# A nanobody against a Berkelbacteria ASCH domain

A phenylalanine, set among leucine and isoleucine side chains on the target's strands, marks a hydrophobic site bordered by charged loops. The target is an ASCH domain-containing protein from Candidatus Berkelbacteria, and the binder a nanobody. All structures and binding outcomes here came from computational prediction; none was measured in an experiment.

Target sequence: MARKHLAVFVKGMAEKILSGVKSVEVRLSLHEVLPYKKVSKDDIIFLKISGGKIIGRVSVDNVLYYENLDKETVLNIQKEYNQEVSMDESFWQSKYSAKFATIIFLKKPTKFLASLVFRKTDRRPWVIIEEEGHRVDE

Starting nanobody: EVQLVESGGGLVQPGGSLRLSCVGSGRLTRSFFLGWYRQAPGQEPEFLARIDGDGITEYADSVKGRFTISRDLAKSTVYLQMDYLKPEDTAVYYCNAISLVYGIDAWGQGTQVTVSS

A model of the two together, with the target as the first chain:
């Protein structure tokens, strides 16, 4: 069953995904945190920006995982993918100590005609959207 | 996998009212954002109104005060009450349902509203 993800983006990166300029997303971390090992082909990623707005979605075409990263491997990832990841040098420099990577190849970007406005926000940068653990009475 | 069917469109004189309905083939639970859009010939689609799972509504400035969105959970139906209609309200009206939980972004086929004397 395809997972649904809600991911936060900065500096217009969600807009670059929706336009097709950015076709690869990378998430680097010191510890095993989402989305590491939790993304699969055909999963859906909803694109959240500051202010709690969700402006569209994109699907996963493929995913690669790295563990036990060192700086040289981070630099190689940057060299191989940054044209499609579209992040600046300071982003990569901030990630030199990362130990885990998730490289997500994106497809079928779809912009919502009007952004969804959330008044309740989860401040985590990546969440998996699940049904609650019990029925919601209506 | 949710199908949406709009109804209630038609011909009305300026100043008149219409109530649009949109019925979902499955349950339109509280996980859905439900909305109405319209498109006139040669124009881009225009957002009109949305209601979220908590019942909070949002309206475009062009229709605020004249249009009211509501929903009936038991009937899996979203409504758009349109009052004080103007000729510029002439368009095909579409309902939309988005669920992040189910990954749904569904549209109806549309219903024509014509405001003319």
């Amino acid at each position: 069953m395809a997972r649904k993800h809600l991911a936060v983006f900065v500096k217009g990166m969600a807009e670059k995904i929706l336009s097709g300029v950015k076709s690869v997303e990378v998430r680097l971390s010191l510890h095993e945190v989402l989305p590491y090992k939790k993304v699969s082909k055909d999963d859906i990623i909803f694109l959240k920006i500051s202010g709690g707005k969700i402006i569209g979605r994109v699907s996963v075409d493929n995913v690669l995982y790295y563990e036990n990263l060192d700086k040289e491997t981070v630099l190689n990832i940057q060299k191989e993918y940054n044209q499609e990841v579209s992040m600046d040098e300071s982003f990569w420099q901030s990630k030199y100590s990362a130990k885990f990577a998730t490289i997500i190849f994106l497809k079928k970007p779809t912009k919502f005609l009007a952004s969804l406005v959330f008044r309740k926000t989860d401040r985590r940068p990546w969440v998996i959207i699940e049904e609650e653990g019990h029925r919601v009475d209506e | 996998e949710v199908q949406l069917v709009e109804s209630g469109g038609g011909l009305v004189q300026p100043g008149g009212s219409l109530r649009l309905s949109c019925v979902g083939s499955g349950r339109l639970t509280r996980s859905f954002f439900l909305g109405w859009y319209r498109q006139a010939p040669g124009q881009e689609p225009e957002f009109l109104a949305r209601i979220d799972g908590d019942g909070i509504t949002e309206y475009a400035d062009s229709v605020k005060g004249r249009f009211t969105i509501s929903r009936d959970l038991a009937k899996s139906t979203v409504y758009l009450q349109m009052d004080y209609l103007k000729p510029e309200d002439t368009a095909v009206y579409y309902c939309n349902a988005i669920s992040l939980v189910y990954g749904i972004d569904a549209w109806g086929q549309g219903t024509q509203v014509t405001v003319s004397s």

Residues are numbered sequentially along each chain, not by an antibody scheme. Each round made several swaps in the incumbent, the best nanobody so far.

## Round 1: Phe33 to Lys, Val101 to Asn

Phe33 in CDR1 rested on the target's Leu116 and Phe118, and Val101 in CDR3 on its Glu131. The variant came out far behind in the prediction, with no reliable pose. Lysine probably suited the hydrophobic surface poorly.

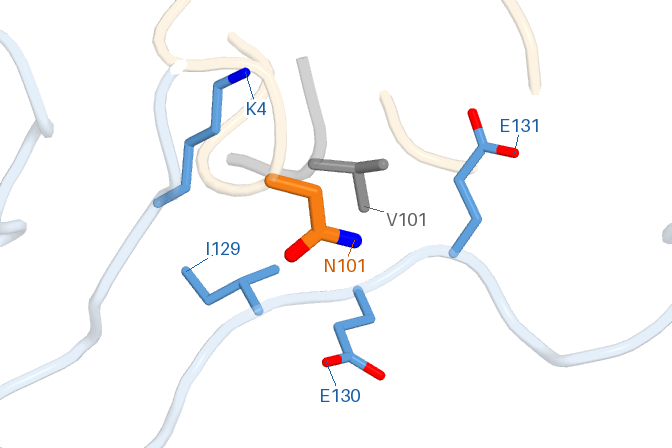
Val101 to Asn, overlaid on the earlier pose near Ile129 and Glu131, with the old side chain gray, the new orange and target residues blue. The close-ups each come from a single predicted structure, whose polar contacts are dashed; the description keeps to bonds found in a majority of the models.

## Round 2: Arg50 to Ser, Tyr102 to Phe, Gly103 to Leu

Arg50 in CDR2 hydrogen-bonded to the target's backbone at Ala114 and Ser115. In CDR3, Tyr102 bonded to target Glu131, and Gly103's backbone to target Arg57. This trio fell far behind in the prediction and could not be placed confidently. Losing the tyrosine hydroxyl or crowding the glycine position may have contributed.

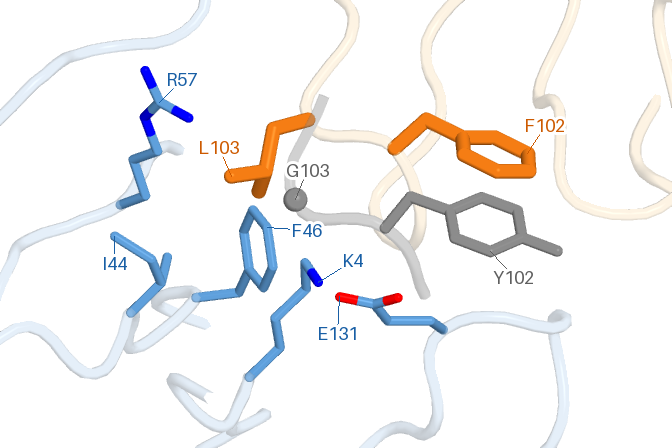
Gly103 to Leu and Tyr102 to Phe, with target Arg57 and Glu131.

## Round 3: Arg30 to His, Asp54 to Tyr, Leu100 to Phe

Arg30 in CDR1 touched target Glu138, Asp54 in CDR2 had no steady partner, and Leu100 in CDR3 nestled against target Phe46, Phe118 and Ile129. The prediction put the variant far behind, its placement uncertain. An aromatic ring may have been too bulky for the leucine's niche.

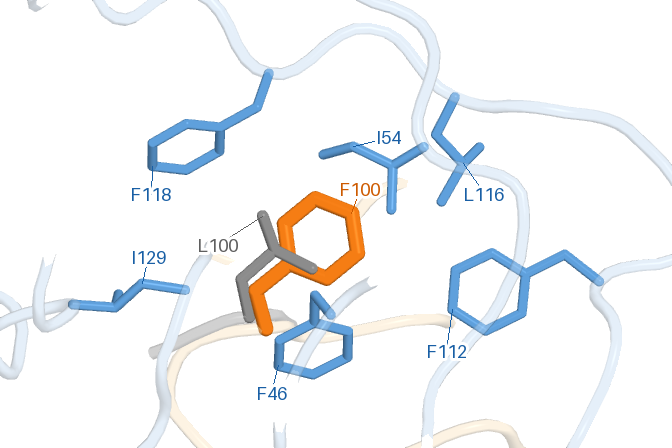
Leu100 to Phe among target Phe46, Phe118 and Ile129.

## Round 4: Ile56 to Tyr, Val101 to Lys

Ile56 in CDR2 lay against target Arg119, and Val101 against Glu131. The design came out about level in the prediction, and the incumbent stayed. Tyr56 kept the arginine contact, while Lys101 only grazed target Lys4, Ile129 and Glu130. Both positions seemed to have some latitude.

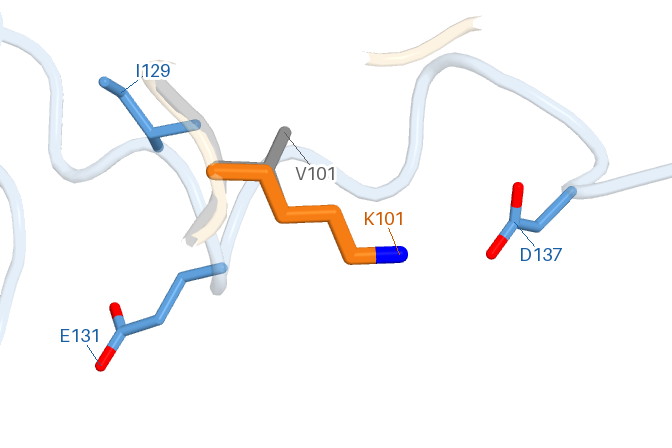
Val101 to Lys, with target Ile129, Glu131 and Asp137.

## Round 5: Arg50 to Pro, Tyr102 to Arg, Asp105 to Asn

Arg50 held the target's backbone, Tyr102 its Glu131, and Asp105 in CDR3 brushed its Phe112. The result was far behind in the prediction, without a trustworthy pose. Proline, which lacks a backbone NH, may have disturbed the nanobody's strand.

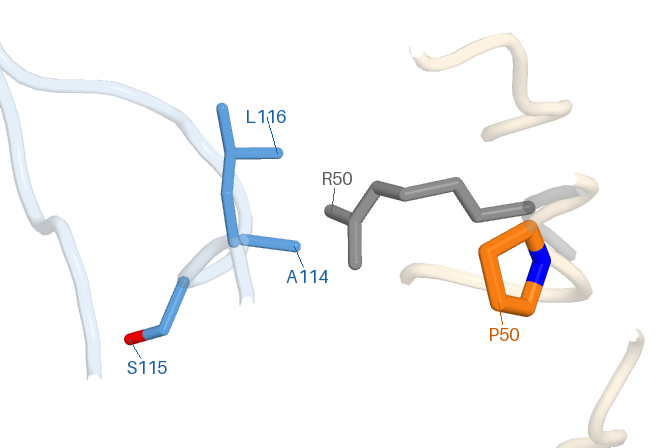
Arg50 to Pro beside target Ala114, Ser115 and Leu116.

## Round 6: Phe33 to Tyr, Arg50 to Met

Both old residues touched target Leu116, with Phe33 also meeting Phe118 and Arg50 bonding to the nearby backbone. The pair came out ahead in the prediction and became the incumbent. Tyr33 and Met50 both packed on Leu116, the tyrosine hydrogen-bonded to the backbone of target Val117, and Leu100 gained target Ile54. A hydroxyl at the strand and an uncharged chain beside the leucine plausibly outweighed the arginine's lost bonds, though neither swap was tested alone.

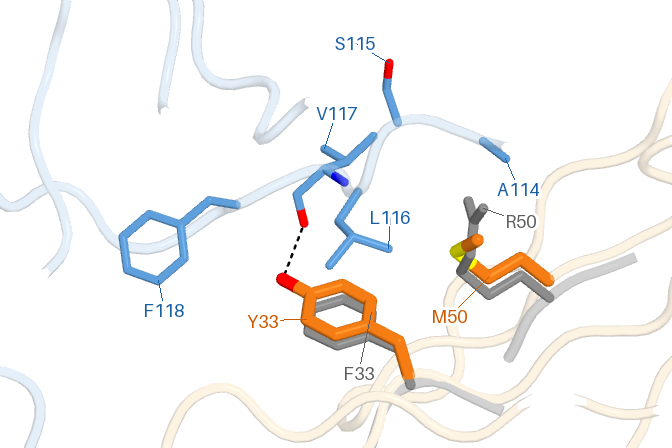
Phe33 to Tyr and Arg50 to Met along target Ala114 to Phe118.

## Round 7: Tyr33 to Asn, Asp52 to Ser, Tyr102 to Arg

Tyr33 engaged target Leu116 and Val117, Asp52 in CDR2 formed a salt bridge with target Arg119, and Tyr102 held Glu131. These swaps landed far behind in the prediction, and no dependable pose emerged. Giving up both rings and a charge pair probably cost too much.

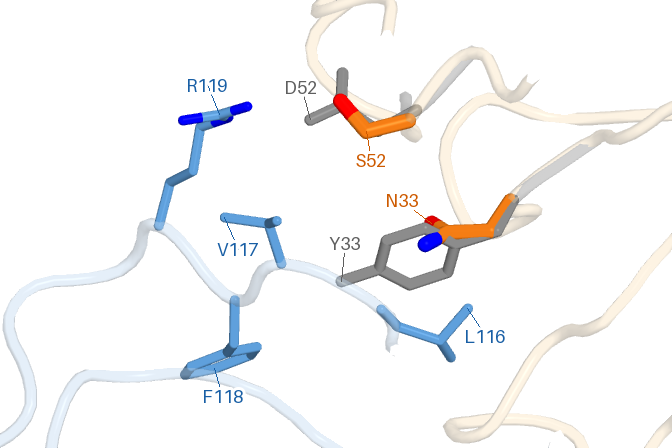
Tyr33 to Asn and Asp52 to Ser, overlaid on the earlier pose beside target Leu116 to Arg119.

## Round 8: Ser99 to Asn, Leu100 to Ser

In CDR3, Ser99 skimmed target Phe46, while Leu100 sat in the cluster of Phe46, Ile54, Phe118 and Ile129. Far behind in the prediction, the variant had no credible placement. A small, polar serine likely left that cluster uncovered.

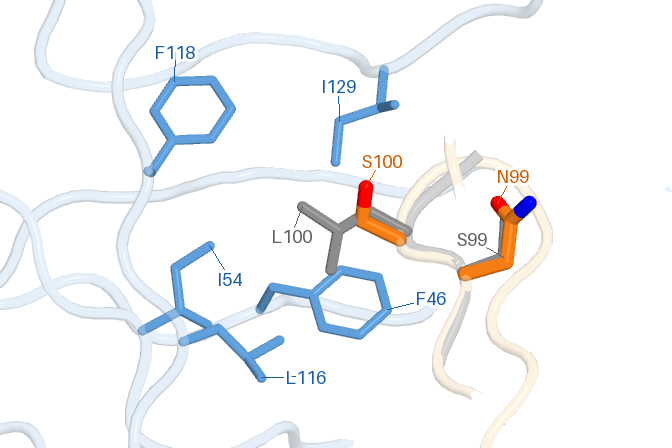
Leu100 to Ser and Ser99 to Asn, overlaid on the earlier pose near target Phe46, Ile54 and Phe118.

## Round 9: Tyr33 to Met, Ile98 to Tyr, Gly103 to Arg

Tyr33 bonded to target Val117, Ile98 in CDR3 packed against target Phe112 and Leu116, and Gly103 bonded to Arg57. The design came out far behind in the prediction, its pose unresolved. Methionine lacks the hydroxyl, and the larger residues may have crowded CDR3.

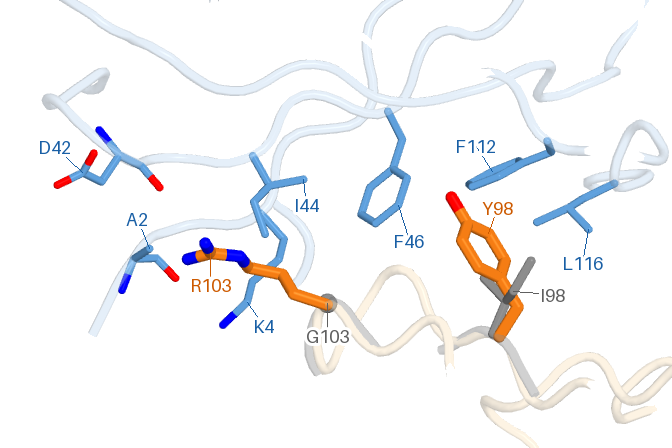
Gly103 to Arg and Ile98 to Tyr, overlaid on the earlier pose near target Phe46, Phe112 and Leu116.

## Round 10: Glu58 to Met, Ser99 to Phe, Tyr102 to Leu

Glu58 in CDR2 and Ser99 lightly touched target Val117 and Phe46 respectively, and Tyr102 bonded to Glu131. The prediction left this variant far behind. Met58 grazed target Ser115, Phe99 found no steady partner, and Leu102 met Glu131 without a hydrogen bond. Val101 gained target Ile129, but Leu100 lost both it and Ile54, suggesting that the loop had shifted.

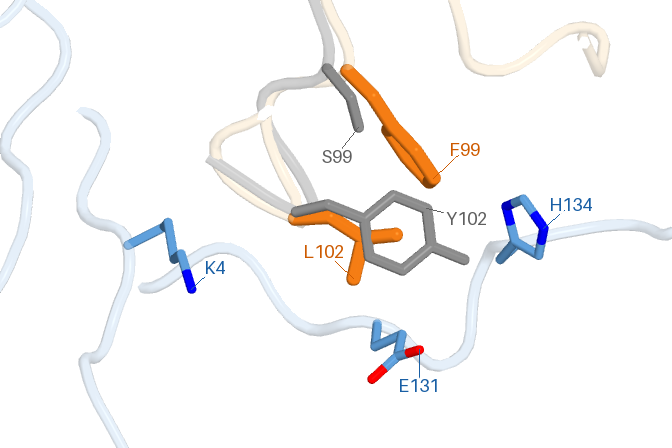
Tyr102 to Leu and Ser99 to Phe, with target Lys4, Glu131 and His134.

## Round 11: Ile56 to Asn, Leu100 to Asn, Tyr102 to Gly

Ile56 leaned on target Arg119, Leu100 on the hydrophobic cluster, and Tyr102 on Glu131. The combination finished far behind in the prediction and gave no convincing pose. Stripping CDR3 of its large contact residues was the likely cause.

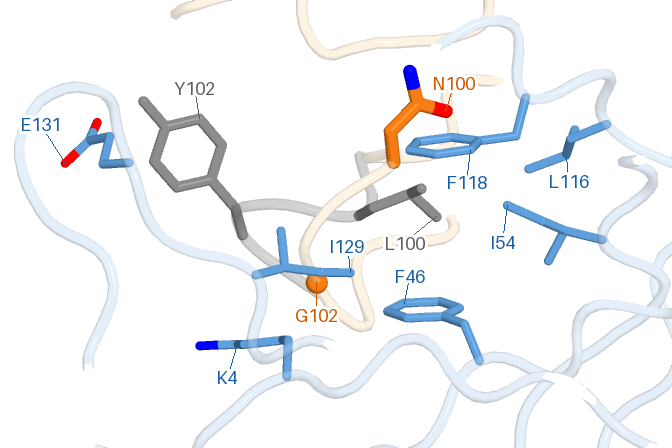
Leu100 to Asn and Tyr102 to Gly, overlaid on the earlier pose near target Phe46, Phe118 and Glu131.

## Round 12: Ile56 to Leu, Val101 to Ile

Ile56 touched target Arg119, and Val101 target Glu131. The variant came out behind in the prediction. Both contacts survived, Ile101 added target Ile129, and the nanobody's Asp54 gained a salt bridge to Arg119, so the contacts did not explain the setback.

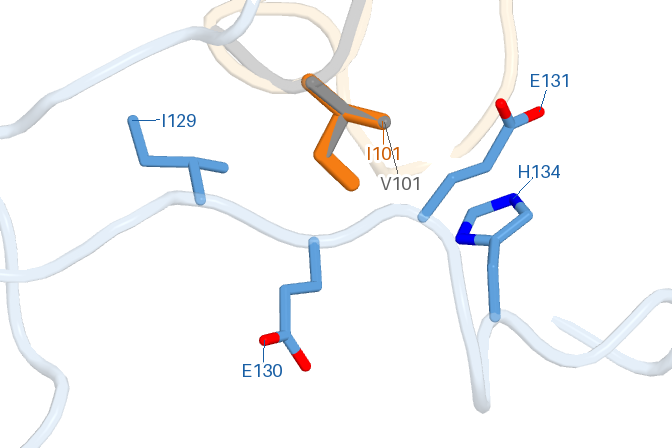
Val101 to Ile, with target Ile129 and Glu131.

## Round 13: Ile56 to Asn, Ile104 to Glu, Asp105 to Asn

Ile56 rested on target Arg119; in CDR3, Ile104 had no steady contact and Asp105 brushed target Phe112. This set came out ahead in the prediction, and all three swaps were carried forward. Asn56 still met Arg119, Glu104 grazed target Arg57, and Asn105 skimmed target Thr110 and Phe112. Polar groups near the arginines may have helped, but such faint contacts left the cause uncertain.

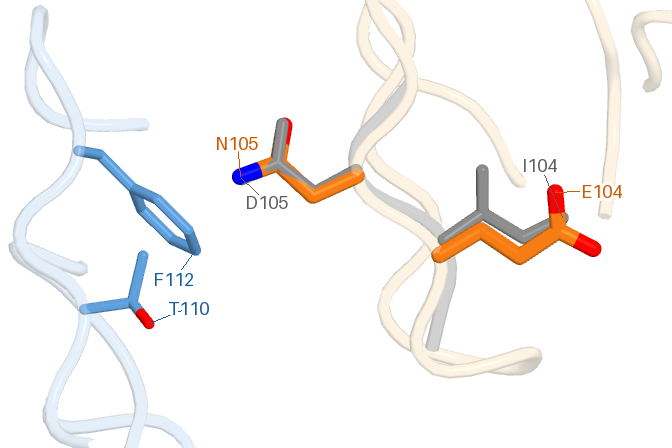
Asp105 to Asn and Ile104 to Glu, with target Thr110 and Phe112.

## Round 14: Asp52 to His, Leu100 to Val, Tyr102 to Leu

Asp52 paired with target Arg119, Leu100 filled the cluster, and Tyr102 bonded to Glu131. The prediction placed the design behind the incumbent. His52 lay on target Val117, and Arg119 lost its links to binder positions 52, 56 and 58. The shorter Val100 reached only Phe46 and Phe118, and Leu102 just grazed target Lys4 and Glu131. Any of these losses could have mattered.

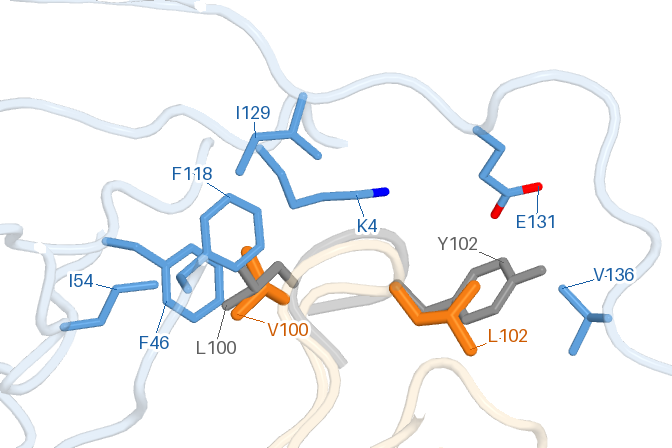
Leu100 to Val and Tyr102 to Leu, with target Phe46, Phe118 and Glu131.

## Round 15: Tyr33 to Phe, Met50 to Gln

Both old residues packed on target Leu116, and Tyr33 also bonded to Val117's backbone. The pair came out far behind in the prediction. Leu116 stayed covered and Gln50 took over the backbone bond, but Asp52 lost its salt bridge to Arg119. Apparently, supplying that bond from another position was not enough.

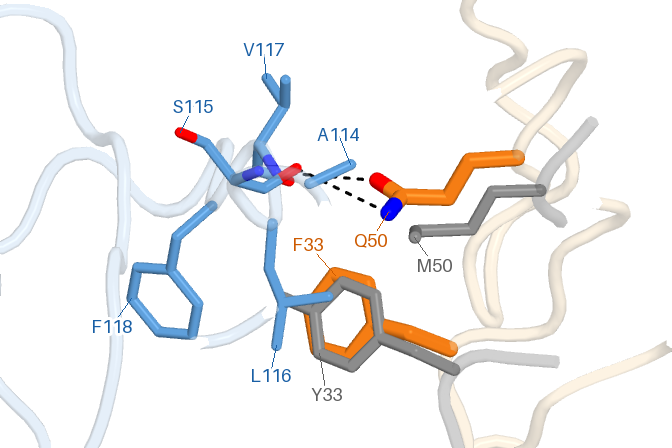
Met50 to Gln and Tyr33 to Phe along target Ala114 to Phe118.

## The resulting design

The round 13 nanobody was the best overall, carrying Tyr33, Met50, Asn56, Glu104 and Asn105. It came out far ahead of the start in the prediction, with a confidently modelled interface.

Final nanobody: EVQLVESGGGLVQPGGSLRLSCVGSGRLTRSFYLGWYRQAPGQEPEFLAMIDGDGNTEYADSVKGRFTISRDLAKSTVYLQMDYLKPEDTAVYYCNAISLVYGENAWGQGTQVTVSS

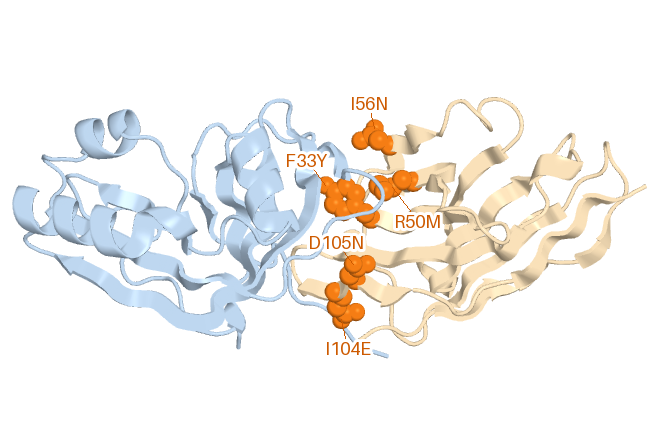
The final complex, with the target pale blue, the binder pale orange and side chains changed from the start as orange spheres.

## What this target wants

The predictions favored a hydrophobic centre with polar partners around it. Binder Leu100 fitted the target's Phe46, Ile54, Phe118 and Ile129, while Ile98, Tyr33 and Met50 covered its Leu116. Framework residues Tyr37, Pro45, Phe47 and Trp107, never varied, enclosed target Leu113 and Ala114.

At the rim, the favored design offered Tyr33 to the backbone of target Val117, Tyr102 to its Glu131, the Gly103 backbone to its Arg57, and acidic Asp52 and Glu58 to its Arg119. Binder positions 56 and 101 allowed some variety, though extra hydrophobic contact there brought no predicted gain.

The predictions argued against smaller, polar or aromatic replacements for Leu100, removing either hydrogen-bonding tyrosine, adding bulk at Gly103, and losing the acid at position 52. Because swaps always came in groups, these preferences remain inferences.